# Tuning a minibinder against a Brassica GRF-type domain-containing protein

Target, a GRF-type domain-containing protein from Brassica: RHSYGVPSRCWCGKGVVIFYSRTDDNPYRRFYRCEIGAHRKKENHLFKWVDEALLDEIRRVEAEQGRIVEEIEDLKSSMTQRIEEKVRKQKNSLELGFLGSILWLFGRLRSQE

Starting minibinder, 63 residues: GSAERFRQIHRRLERNLVEARRAAAGGSPRLAALVRRLESTRREVERLIEPVAVLDEIERALA

Predicted structure:
């Protein structure tokens, strides 16, 4: 087994054909085989079970699924943090503005004395 | 904003589900389990899009 996923070509450059296994251990199981591999068994031409090739393709999707789940969690956390910070800044700005105006007025009154 | 990013994730999940469902049609329990996980994640995203759009609006109002 030399390639990930569904094979398109053998190392020898020839195409791939689907056969059915007739062995007792794997009855009727489909496999990809190099189109000339049955005639040249000693040369290690391509062989791959169809179900395993499909699982390889799905493993790519499964890895992407893991990244998607992480991205969802990161977006939820980031959005919550941004909103909380803006709410806090707006509250602090109003409070500081009010206190600043009061302190400025009291400072002005005292310096006139 | 963030709602559009969740909509993009939803589109990625939809594409992945098409591929996974076609592969699972052969009856493999492993592939069926993958389809169920993708479906669960899609449902979570579908539930989040409207609330996240509201939070996007609240964030704009506070700007």

The binder lays two helices along a helical stretch of the target. There, the target's hydrophobic I58, V61, I68, I72, L75 and M79 run between charged residues such as E62, E64, E71, R82 and K86. Every structure and every effect on binding described here is computed rather than measured. Each trial is compared with the parent, the best design so far.

## 1. Position 9

Consider I to Y at position 9. Does it raise, lower or preserve predicted binding?

It lowers it. In the parent, I9 on the first helix rests against the target's E71 and I72. The variant has no reliable pose, so crowding by the larger ring is only a possible explanation.

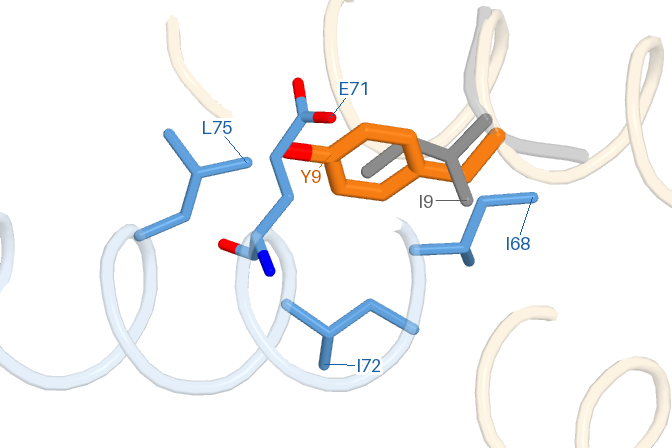
I to Y at position 9, overlaid on the parent's pose, with the old side chain gray, the new one orange and target I68, E71, I72 and L75 blue. In every panel, a dashed line is a polar contact in that particular model; the text follows the consensus of the predictions, so the two can differ.

## 2. Position 13

Is there any predicted binding penalty from L to F at position 13?

Yes, there is. The binder's L13, on the first helix, meets target I68. With phenylalanine, the binder cannot be placed with confidence. A rigid ring may fit this spot less well than a branched aliphatic chain.

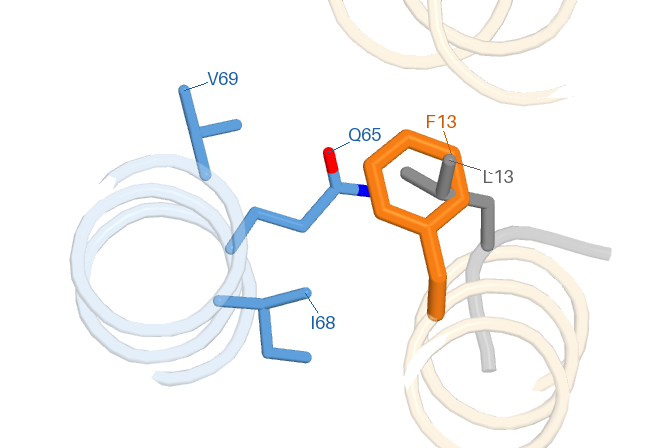
L to F at position 13, beside target Q65, I68 and V69.

## 3. Position 13

Is modelled binding enhanced by L to Y at position 13?

No, it is diminished. Tyrosine replaces the same leucine against target I68, and the pose is again uncertain. Both rings fare worse, which suggests a problem of size or shape more than of the hydroxyl.

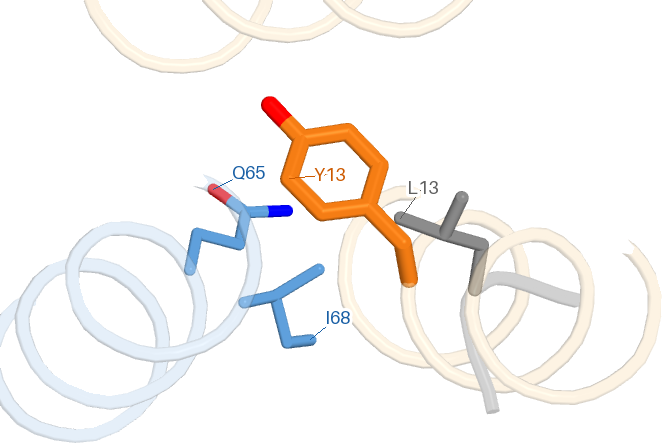
L to Y at position 13, beside target Q65 and I68.

## 4. Position 20

What does A to Y at position 20 do to predicted binding?

It roughly preserves it, and the parent stays. On the first helix, A20 only grazes target I58, whereas tyrosine reaches target V61. Binder N16 trades its contact with V61 for a hydrogen bond to target E64, and binder R12 loses target I68. These gains and losses may cancel.

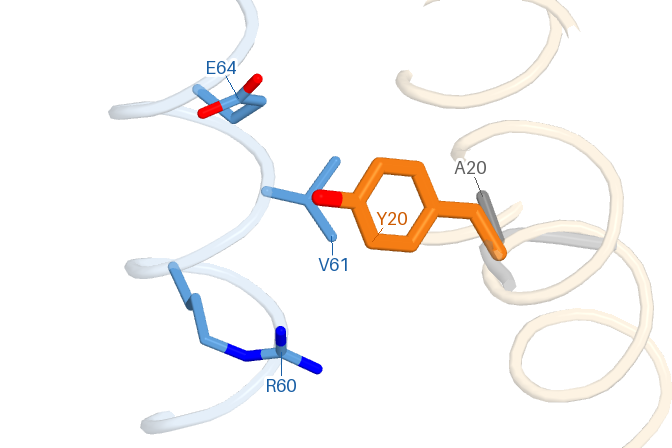
A to Y at position 20, with the parent overlaid on the new pose, near target R60, V61 and E64.

## 5. Position 55

Does L to P at position 55 carry a computed binding penalty?

It does. L55, on the second helix, lies against target M79 and I83, and the variant has no dependable pose. Proline lacks a backbone amide hydrogen, so it may distort the helix as well as removing leucine's packing.

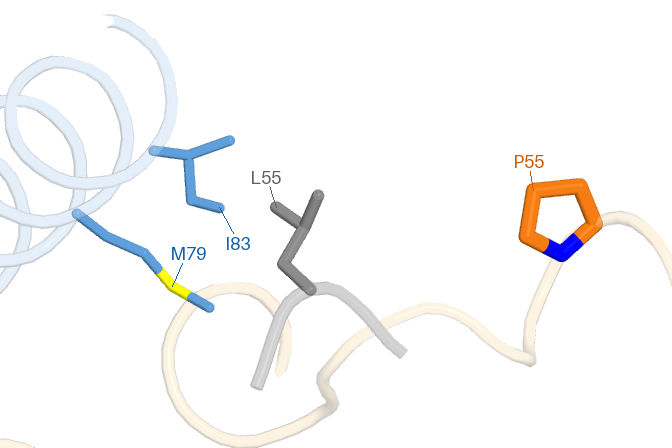
L to P at position 55, overlaid on the parent's pose, near target M79 and I83.

## 6. Position 12

Is binding expected to improve with R to Y at position 12?

No, it is expected to weaken. The first helix's R12 forms salt bridges with target E64 and E71 while leaning on I68. The variant's placement is unresolved, but losing a positive charge between two glutamates is a plausible cost.

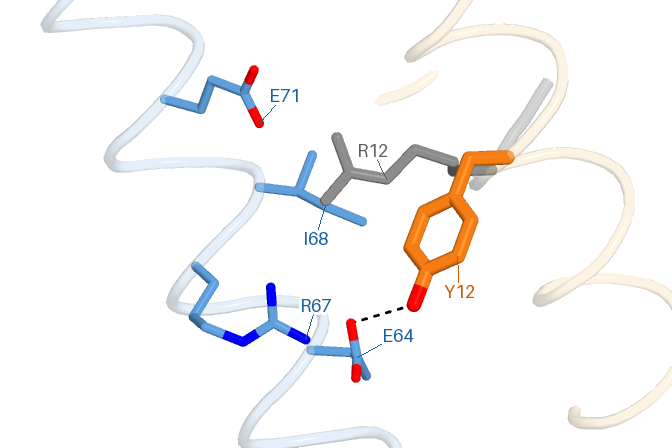
R to Y at position 12, among target E64, R67, I68 and E71.

## 7. Positions 2 and 55

Take S to M at position 2 with L to V at position 55. Does predicted binding rise, fall or hold?

It falls. Binder S2 touches target M79 and hydrogen-bonds to R82, while binder L55 covers target M79 and I83. Methionine lacks serine's hydroxyl, and valine has less reach than leucine. No trustworthy pose emerges, and either mutation could be responsible.

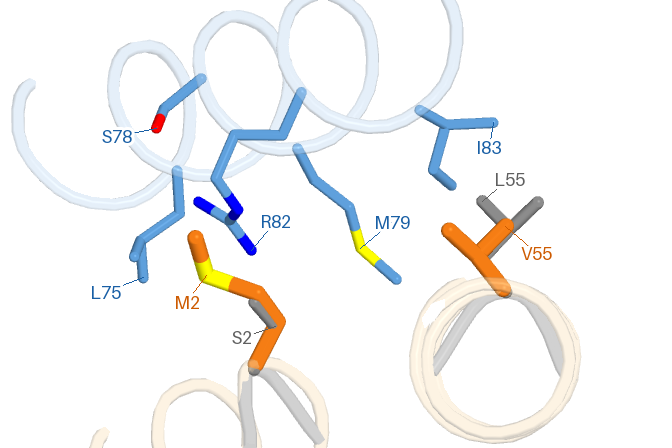
S to M at position 2 and L to V at position 55, overlaid on the parent's pose, near target M79, R82 and I83.

## 8. Positions 12 and 52

Any modelled penalty from R to H at position 12 plus V to L at position 52?

Yes, a penalty. Histidine, shorter and mostly neutral, is unlikely to replace arginine's salt bridges to target E64 and E71. On the second helix, leucine adds bulk where V52 meets target M79. The pose is uncertain, and the two effects cannot be separated.

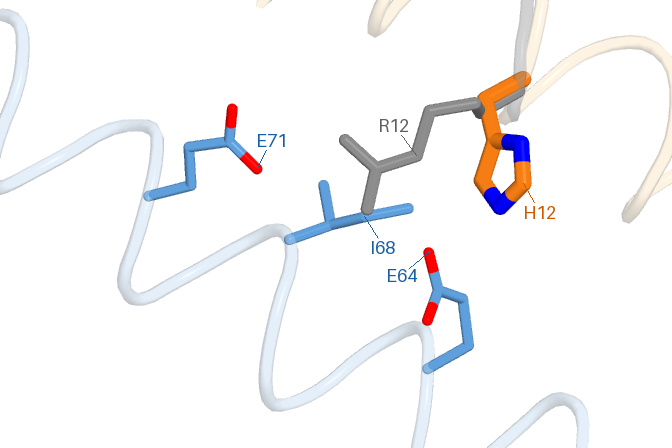
R to H at position 12, overlaid on the parent's pose, near target E64, I68 and E71.

## 9. Positions 9 and 34

Do I to K at position 9 and L to H at position 34 enhance computed binding?

No, they diminish it. Binder I9 contacts target E71 and I72, and L34 on the second helix contacts target I58 and E62. Both replacements are more polar and may weaken that packing, though the variant has no clear pose and neither mutation is tested alone.

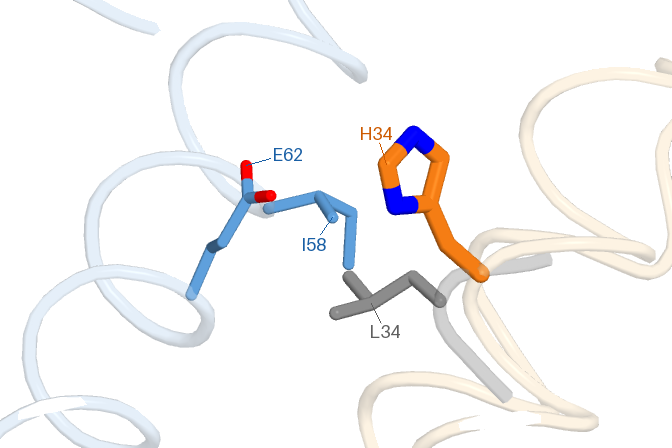
L to H at position 34, overlaid on the parent's pose, near target I58 and E62.

## 10. Position 52

Consider V to A at position 52. Does it raise, lower or preserve predicted binding?

It raises it greatly, and this variant becomes the parent. Alanine still touches target M79, which binder F6 now reaches too. Binder L48 gains contact with target K76, and binder R47 gains a backbone hydrogen bond to target Q112. The smaller, helix-friendly residue may let the helices settle closer to the target.

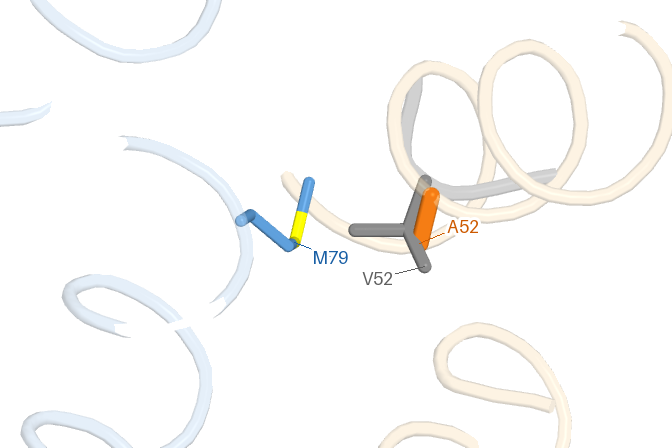
V to A at position 52, with the previous parent overlaid on the new pose, beside target M79.

## 11. Position 59

Is there a predicted cost to E to I at position 59?

Yes. The second helix's E59 forms salt bridges with target R82 and K86, whereas isoleucine merely rests against R82. Binder R47 and L48 also lose target Q112. A salt bridge gained between binder R37 and target E62 apparently cannot compensate.

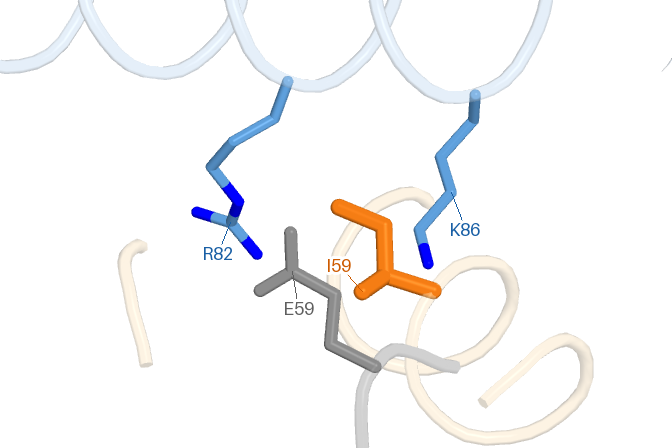
E to I at position 59, beside target R82 and K86.

## 12. Position 55

Does L to R at position 55 strengthen modelled binding?

No, it weakens it. In this parent, L55 nestles among target M79, R82, I83, K86 and L105. Arginine keeps only M79, the pose shifts, and binder R47 and L48 lose target Q112. A hydrophobic patch edged with positive charges probably suits arginine poorly.

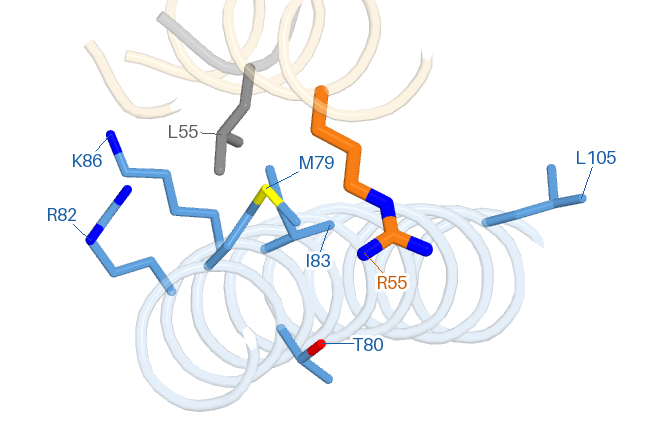
L to R at position 55, among target M79, R82, I83, K86 and L105.

## 13. Position 23

With A to I at position 23, does computed binding rise, fall or hold?

It rises, and the mutation is carried forward. On the first helix, A23 touches target L54, while isoleucine meets target E57 and I58. The larger hydrophobic surface seems to outweigh two drawbacks: binder R30 approaches the like-charged target R59, and binder R47 loses its hydrogen bond to target Q112.

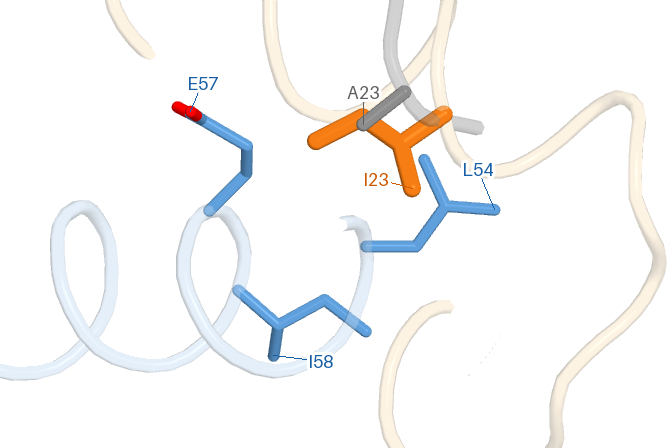
A to I at position 23, beside target L54, E57 and I58.

## 14. Position 47

Any predicted penalty from R to E at position 47?

None, and no bonus either, so the parent stays. Neither the parent's arginine nor the glutamate keeps a steady contact with the target from this second-helix position, which probably explains why reversing the charge matters little.

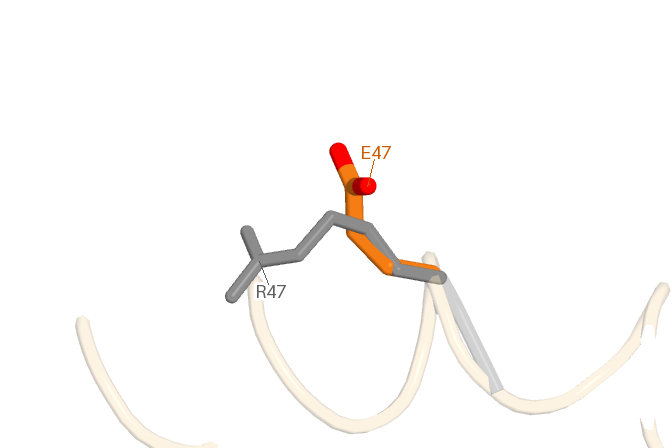
R to E at position 47, with no target residue near enough to draw.

## 15. Positions 38 and 51

Is modelled binding enhanced by L to E at position 38 with P to R at position 51?

No, it is essentially unaltered, and neither mutation is kept. On the second helix, position 38 still meets target Q65 and position 51 still just brushes target M79. Binder I9 gains target E71, and binder N16 hydrogen-bonds to the backbone of target V61. Perhaps offsetting this, binder R12 nears the like-charged target R67 and binder I23 loses target I58.

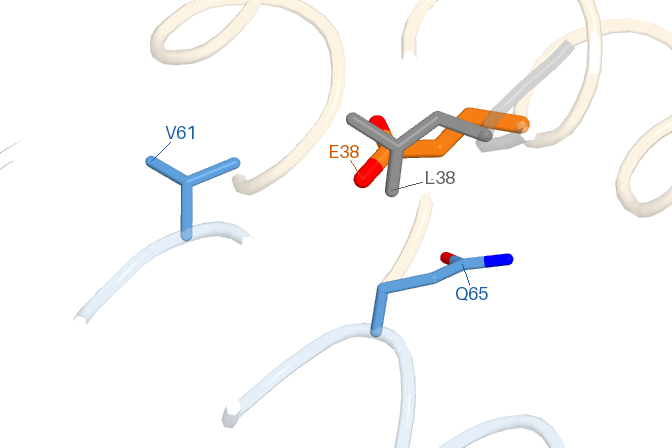
L to E at position 38, beside target V61 and Q65.

## 16. Positions 19 and 31

Consider E to V at position 19 with L to A at position 31. What happens to predicted binding?

It rises, and both mutations are kept. The first helix's E19 sits near the like-charged target E57, whereas valine lies against target V61. On the second helix, alanine retains leucine's contact with target I58. Binder L38 gains target V61, and binder I23 loses target E57. Exchanging repulsion for hydrophobic contact is a plausible benefit, but neither mutation can be credited alone.

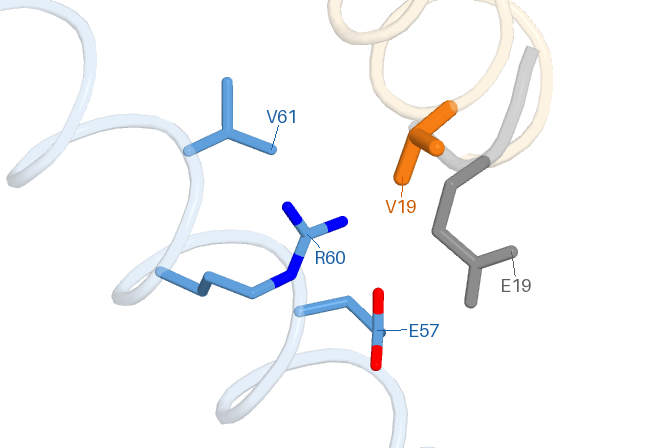
E to V at position 19, beside target E57, R60 and V61.

## What does this target want from a binder?

The best design overall is: GSAERFRQIHRRLERNLVVARRIAAGGSPRAAALVRRLESTRREVERLIEPAAVLDEIERALA

It combines V to A at position 52, A to I at position 23, E to V at position 19 and L to A at position 31. Its modelled interface is confident, and its predicted binding is far better than the starting design's.

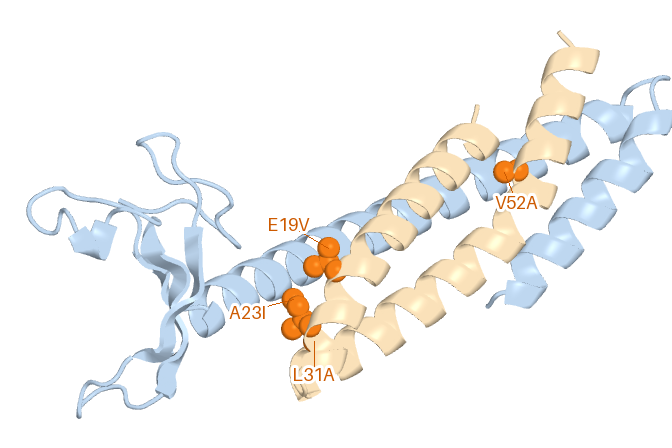
The whole final complex, with the target pale blue, the binder pale orange and side chains that differ from the start as orange spheres.

The predictions favor aliphatic side chains along the target's hydrophobic stripe: binder I9 against target I72, L13 against target I68, and L55 against target M79, I83 and L105. The preferred size depends on the spot, with small alanine at binder position 52 and larger isoleucine at 23. Binder V19 and A31 are favored as a pair.

They also favor complementary charges beside the stripe, with binder R12 between target E64 and E71, and binder E59 against target R82 and K86.

On the binder, they argue against aromatic rings at positions 9, 12 and 13, proline or arginine at 55, and trading the acid at 59 for isoleucine. The mutations tried at 20 and 47, and at 38 and 51 together, are tolerated but bring no predicted gain.